The surface this binder covers is mostly β-strand, with adjoining loops and a short stretch of helix, and it mixes hydrophobic side chains with histidines and arginines. It belongs to a CarD family transcriptional regulator from Georgenia.

Target sequence: MKFVPGQVVIHPHHGPATVAQVTTRTIRDRRVRFLTLNVHDPELSVFVPTERAEEIGVRPVVDIDGARDLFKLLLAPGEEKEKVWSRRIKNSTERLRSGDIRTIAGLIRDLTRWNADKRLSFGEMKLLRDACDPFVSELAIALSTTEDEVAAMVDAAALEGTWPSIPESVLAAAS

Starting minibinder, 78 residues: MSLLERKAEILAERYLIELDPDGTPLIPNPEAFVEPKISEIVVRKNDGKSARVEILYESGKRVIVEVTEDGVKVEEFN

Co-folded model of the target and the binder:
């Protein structure tokens, strides 16, 4: 994976960050390449070797095609609801902990639809919030819009089967 | 040598952290990443006069260094 200044990436623990610099230094015949990441919220600077960044899971923000694929997953038929609450919460927790944005999209879809049918437990509501907050933040960056608008798009996709309207200006900028 | 300068020398030598002219740790010494002991360095600056530096080691050890006008506080977590 190649990092460039100005690129927005997702840090697995700190969330969205902008690559401020990619620095190369030679120290005692070793080449050291490291990133300076400026985390968006809270404001932090993270210094990490480029190979280490990949190992810990730093990745680019999804592009427009990736965002469309995520909405396709939100629209898709949900998984059958496990009837035993303890198994359901365990399975949902494992999906969240996967760190895979596609798996998390399916979790958000399922929890959102289950909540609309019957109010979720406190633990399930916490999982939904923990899954949604980073998901919405990333898509807001990818689609150049607000988190409130993305949250509305996610709810509409999951509950109404509505495709999001992506402005042509966003589509043109992405190409 | 002032107390702040002495503390800055300890930070530079022990943790390979460079300080800006105001004594705030902003830029790690690249040698910190030559040996595979340190995974990440995370810096938060508060009010322009203080900073919090978190050093994450590949072992899972964490060191938190808080630099203020009153001095330097170090806490370790394993």
């Amino acid at each position: 994976m190649k990092f460039v200044p100005g690129q927005v990436v997702i840090h697995p623990h700190h969330g969205p960050a902008t690559v401020a610099q990619v620095t190369t230094r030679t120290i005692r015949d070793r080449r050291v390449r490291f990133l300076t990441l400026n985390v968006h919220d809270p404001e932090l600077s993270v210094f990490v070797p480029t190979e280490r960044a990949e190992e810990i899971g730093v990745r680019p923000v999804v592009d427009i095609d990736g965002a469309r694929d995520l909405f396709k997953l939100l629209l898709a038929p949900g998984e059958e609801k496990e009837k035993v609450w303890s198994r359901r919460i365990k399975n949902s927790t494992e999906r969240l902990r996967s760190g895979d944005i596609r798996t998390i999209a399916g979790l958000i879809r399922d929890l959102t639809r289950w909540n609309a049918d019957k109010r979720l437990s406190f633990g399930e509501m916490k999982l939904l919030r923990d899954a949604c907050d980073p998901f919405v933040s990333e898509l807001a960056i990818a689609l150049s819009t607000t988190e409130d608008e993305v949250a509305a798009m996610v709810d509409a996709a999951a509950l109404e089967g509505t495709w999001p309207s992506i402005p042509e200006s966003v589509l043109a900028a992405a190409s | 040598m002032s107390l702040l300068e002495r503390k800055a020398e300890i930070l530079a030598e022990r943790y390979l952290i460079e300080l800006d002219p105001d004594g705030t740790p902003l830029i790690p010494n690249p040698e910190a990443f030559v040996e595979p002991k340190i995974s990440e360095i995370v810096v938060r600056k508060n009010d322009g006069k203080s900073a919090r530096v978190e050093i994450l080691y590949e072992s899972g050890k964490r060191v938190i260094v808080e630099v203020t006008e009153d001095g330097v506080k170090v806490e370790e977590f394993n």

All structures here are predicted, and the binding changes come from a computational model that judges those interfaces, with nothing measured. Each trial alters the incumbent, the best design so far. At the start, the binder's third strand pairs with the target's strand at Ser45 and Phe47, while its second helix lies against target Arg25, Ile27 and Phe34.

Trial 1 introduces L4H and P28L, and predicted recognition of the target is about equal to the incumbent's. Binder position 4, in the first helix, has no steady contact either way. Binder Pro28, in the second strand, rests on target Phe47, and leucine gives that up. Other contacts shift, including a new salt bridge from binder Glu58 to target Arg52, so gains may offset losses. The incumbent stays.

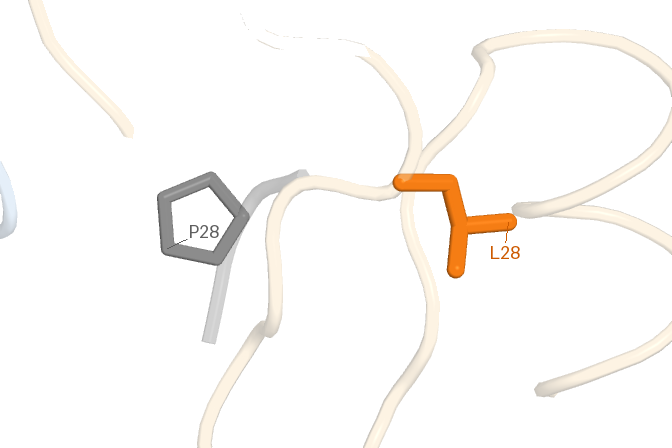
P28L, with the old binder laid onto the new pose and no target residue near enough to draw; close-ups show old side chains in gray, new ones in orange and target residues in blue. In every panel, a dashed line is a polar contact in that particular model; only those that persist from model to model count as bonds in the text.

In trial 2, L26H with E40L likely makes a much looser binder. Binder Leu26, in the second strand, only grazes target Phe47, but Glu40, in the third, hydrogen-bonds to target His11 and lies against Val46, Val48 and Ile56. Leucine cannot form that bond, a plausible cause, although the model cannot place the variant with confidence.

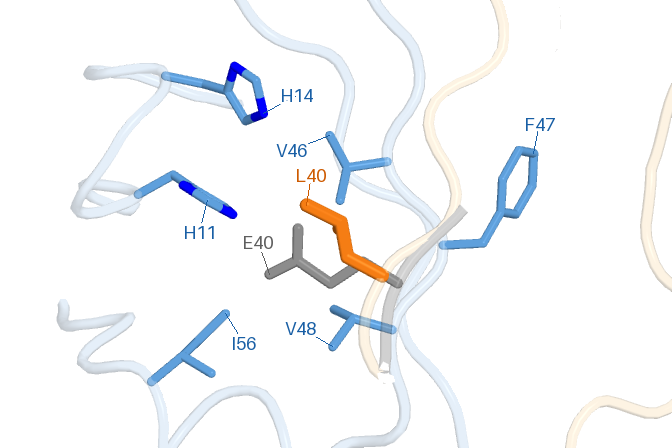
E40L laid onto the incumbent's pose, near target His11, Val46, Val48 and Ile56.

Trial 3 pairs F33Y with V42K, and the variant is predicted to be a far worse binder than the incumbent. Binder Phe33, in the second helix, sits against target Phe34, Phe47 and Pro49, while Val42, in the third strand, meets target Leu44 and Val46. No reliable pose emerges, but burying a hydroxyl or a charge among such nonpolar groups is probably costly.

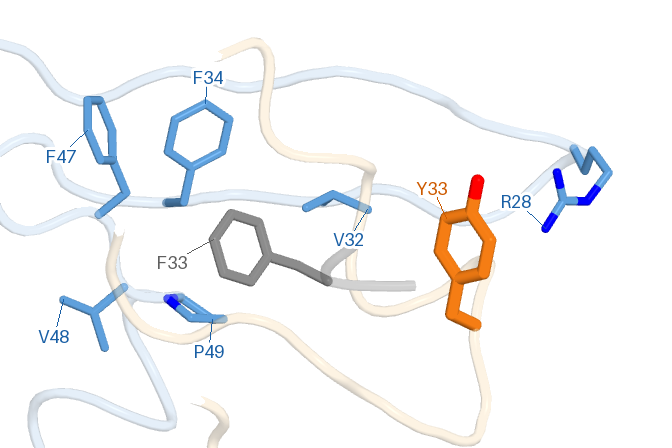
F33Y laid onto the incumbent's pose, near target Phe34, Phe47 and Pro49.

For trial 4, modeling suggests that upon V42S and V43A the binder loses affinity. Binder Val43 pairs its backbone with target Ser45 and leans on Phe47. Both substitutions remove hydrophobic surface and replace valine, which favors β-strands, so packing and strand pairing may both suffer. The resulting pose is uncertain.

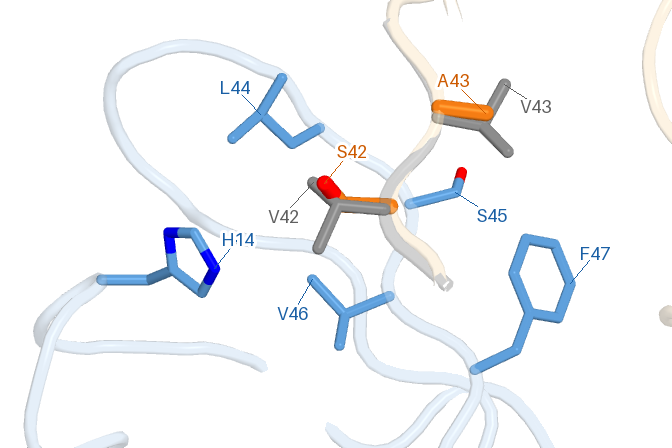
V42S and V43A beside target Leu44, Ser45, Val46 and Phe47.

With E40D and I41L in trial 5, predicted recognition is far poorer than the incumbent's, and the pose is unresolved. Aspartate keeps the charge of binder Glu40 but is one carbon shorter, perhaps too short for target His11. Binder Ile41 touches target Phe47 and shares a backbone hydrogen bond with it. Leucine could keep that bond, but its lack of β-branching may make the strand less stable.

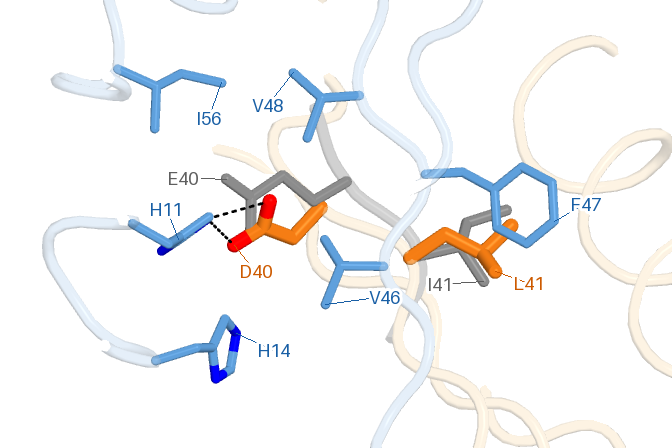
E40D and I41L near target His11, Val46, Phe47 and Val48.

In trial 6, I38A with V42L likely makes a much tighter binder. Binder Ile38, in a loop, has no steady contact, and alanine just brushes target Pro49. Leu42 keeps target Leu44 and Val46 and also reaches His14, while binder Phe33 picks up target Val32. Binder Val34 leaves target Ile27, Ser39 loses its hydrogen bond to target Arg52, and Ile41 stops packing against target Phe47. Leucine's longer reach is an attractive explanation, but neither substitution is tested alone. Both carry forward in the new incumbent.

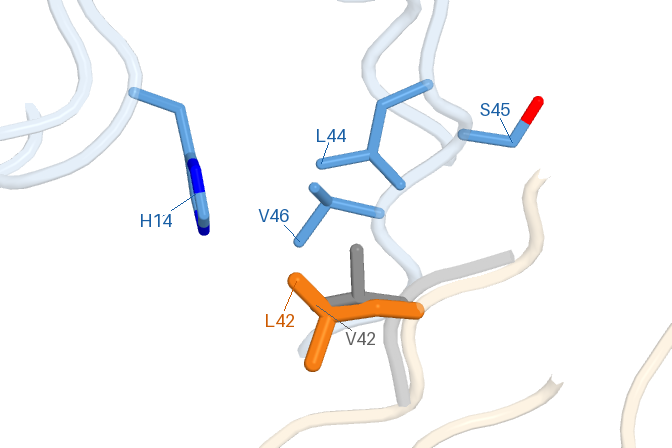
V42L beside target His14, Leu44, Ser45 and Val46.

Trial 7 brings E35M and I41E, giving a variant expected to bind far worse than the incumbent. Binder Glu35 lies in a loop without steady contact, and Ile41 now holds target Phe47 through its backbone alone. With no dependable pose, we can only infer that glutamate may weaken the strand or put a charge in a nonpolar setting.

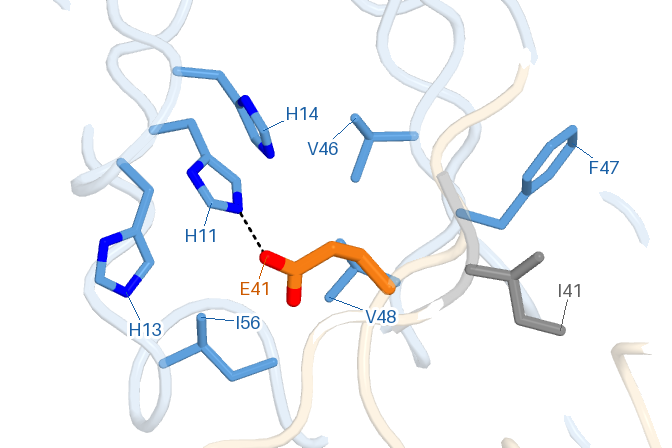
I41E near target His11, Val46, Phe47 and Val48.

In trial 8, modeling suggests a large loss of affinity upon F33M and L42S, with no settled pose. Binder Phe33 nestles among target Val32, Phe34, Phe47, Val48 and Pro49, where flexible methionine may be a poor replacement for a flat ring. Serine at binder position 42 is probably too small and polar to cover target His14, Leu44 and Val46.

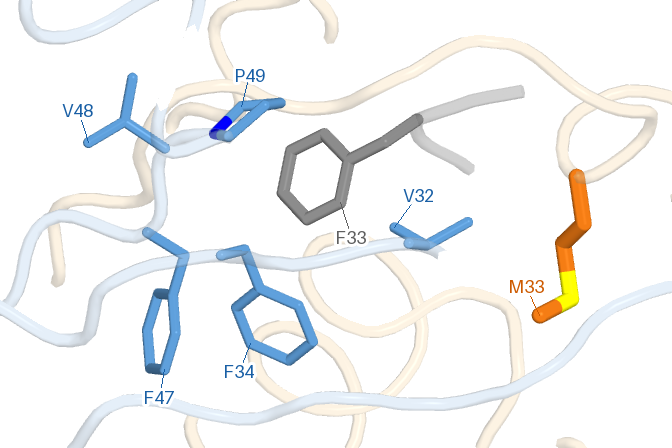
F33M laid onto the incumbent's pose, among target Val32, Phe34, Phe47 and Pro49.

Trial 9 combines V34Q and E40F, and computed recognition falls far below the incumbent's. Binder Val34, in the second helix, rests against target Arg30, and glutamine makes that position polar. Phenylalanine at binder position 40 is bulky and cannot supply the hydrogen bond to target His11. Either could matter, and the pose is too uncertain to say which.

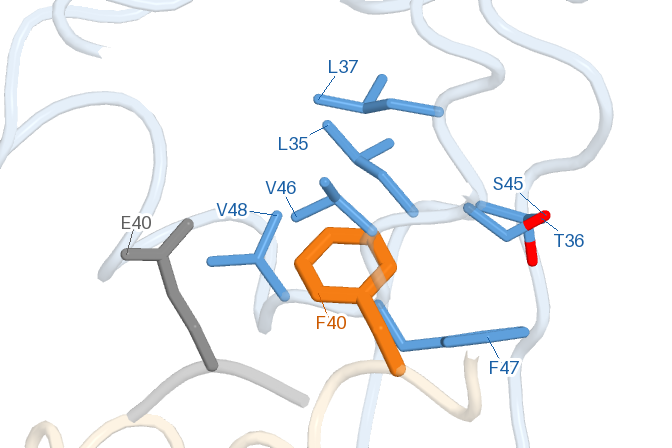
E40F laid onto the incumbent's pose, near target Leu35, Leu37, Val46 and Val48.

In trial 10, E31R with E40S likely loosens binding. Binder Glu31, in the second helix, lies against target Ile27 and forms a salt bridge with target Arg28. Arginine loses both contacts and brings like charges together. Binder Ser40 still touches target Val48 but no longer reaches His11 or Ile56. Both changes plausibly contribute.

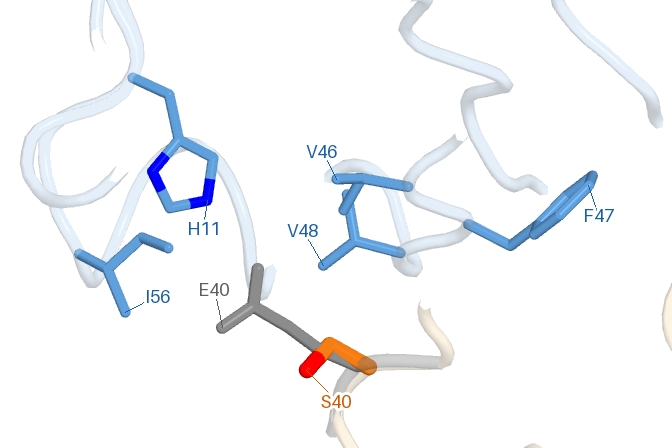
E40S near target His11, Val48 and Ile56.

Trial 11 makes V34S and S39M, and the variant is predicted to be a far worse binder. Binder Ser34 loses target Arg30 and only skims Val32. In the third strand, Ser39 sits against target Arg52, whereas methionine brushes Phe47, Val48, Pro49, Arg52 and Ile56 without settling on any. Binder Glu40 also loses target Ile56. A new salt bridge from binder Glu58 to target Arg52 apparently cannot make up for the looser packing.

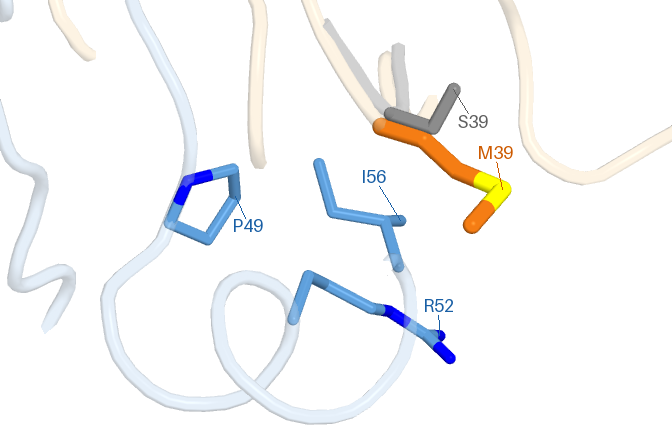
S39M beside target Pro49, Arg52 and Ile56.

For trial 12, modeling suggests that upon I27R and V34I the binder gains affinity. In the binder's second strand, Ile27 hardly meets target Phe47, whereas arginine, with its long side chain, lies against it. Binder Ile34 keeps target Arg30 and adds target Ile27 and Val32, although binder Leu42 lets go of target Val46. Better packing at either changed position could explain the gain. Both substitutions pass into the new incumbent.

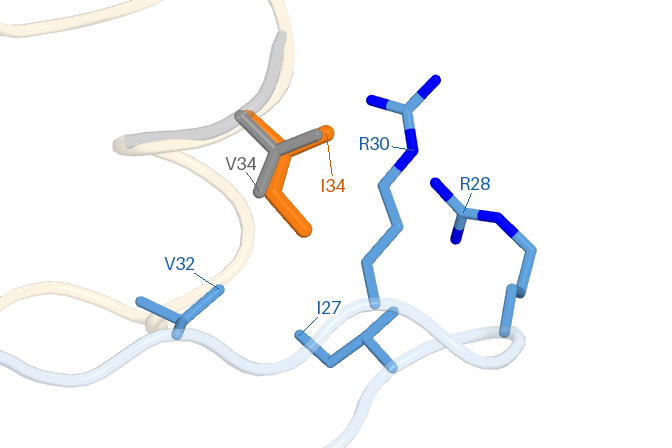
V34I among target Ile27, Arg28, Arg30 and Val32.

With E40N and E58D in trial 13, predicted recognition is far poorer than the incumbent's, and no trustworthy pose is found. Binder Glu58, in a loop, makes only glancing contact with target Arg52. Suspicion therefore falls on position 40, where asparagine, shorter and uncharged, may fail to reach target His11 while covering Val48 and Ile56.

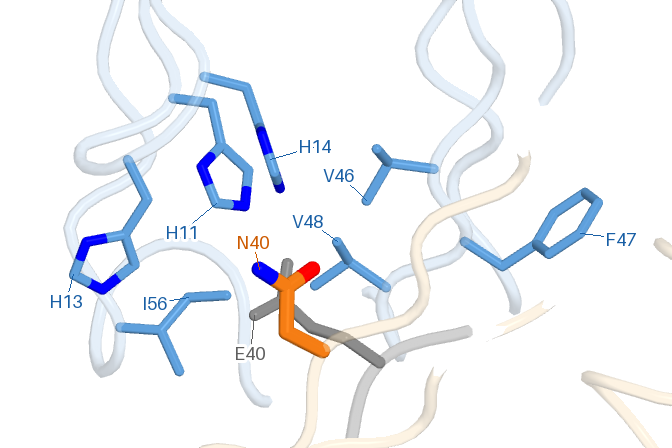
E40N near target His11, Val48 and Ile56.

In trial 14, I41F with V43T likely makes a much looser binder, whose placement is unclear. These binder positions pair their backbones with target Phe47 and Ser45. A large ring at 41 may crowd the pairing, while threonine keeps valine's shape but puts a hydroxyl where the side chain meets Phe47.

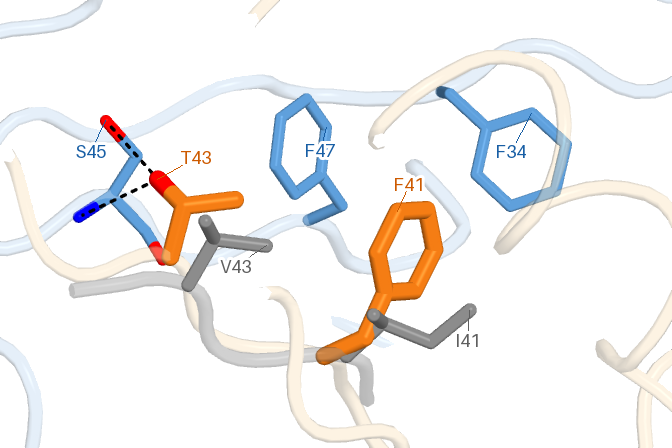
I41F and V43T beside target Phe34, Ser45 and Phe47.

Trial 15 joins P28W to V43T, and this variant is expected to bind far worse than the incumbent, without a convincing pose. Binder Pro28 and Val43 both touch target Phe47. Leucine at 28 is tolerated in trial 1, so any harm from tryptophan may come from its bulk. V43T, shared with trial 14, is also suspect.

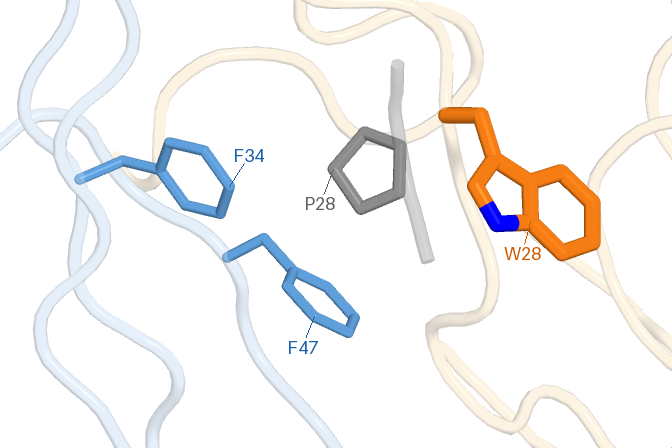
P28W laid onto the incumbent's pose, beside target Phe34 and Phe47.

In trial 16, modeling suggests a large loss of affinity upon P28R and F33H. Arginine puts a long, charged side chain where binder Pro28 meets target Phe47. Histidine offers a smaller, more polar ring to target Val32, Phe34, Phe47 and Pro49, probably a poor match, although the uncertain pose leaves the cause open.

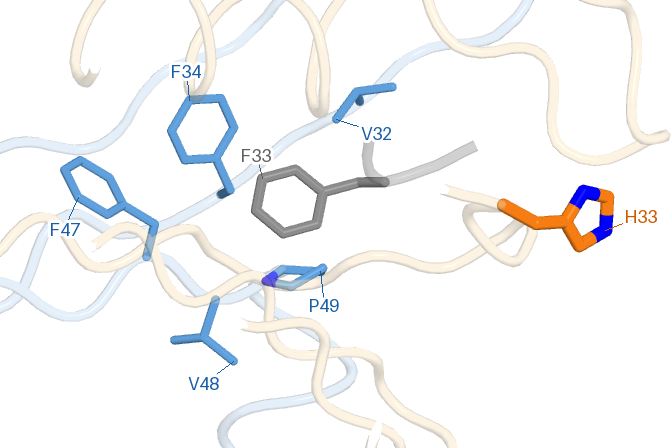
F33H laid onto the incumbent's pose, among target Val32, Phe34, Phe47 and Pro49.

The best design overall comes from trial 12 and carries I27R, V34I, I38A and V42L. Its interface is modeled with confidence, and it is predicted to bind far better than the start.

Final sequence: MSLLERKAEILAERYLIELDPDGTPLRPNPEAFIEPKASEILVRKNDGKSARVEILYESGKRVIVEVTEDGVKVEEFN

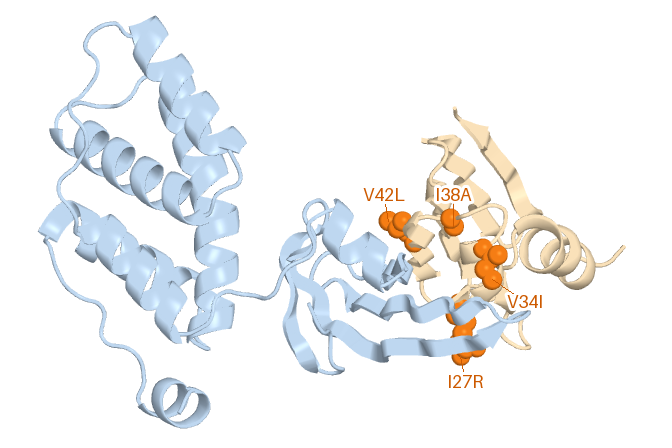
The whole final complex, with the target pale blue, the binder pale orange and side chains that differ from the start as orange spheres.

The predictions favor a binder that pairs a strand with target Ser45 and Phe47 and packs closely around it, though every substitution was tested with a partner, so individual preferences are inferences. In that binder strand, they favor Ile41 and Val43 for the pairing, Leu42 to reach target His14 and Leu44, a small Ser39 by target Arg52, and Glu40, with the length and polarity to bond with target His11. In the binder's helix, they favor Phe33 in the hydrophobic patch around target Phe47, an aliphatic Ile34 against target Ile27, Arg30 and Val32, and acidic Glu31 facing target Arg28. Binder Arg27 and Pro28 add cover over Phe47.

The predictions argue against replacing binder Glu40 or Phe33, even conservatively, against polar or shrunken side chains at binder positions 34, 42 and 43, and against a positive charge opposite target Arg28.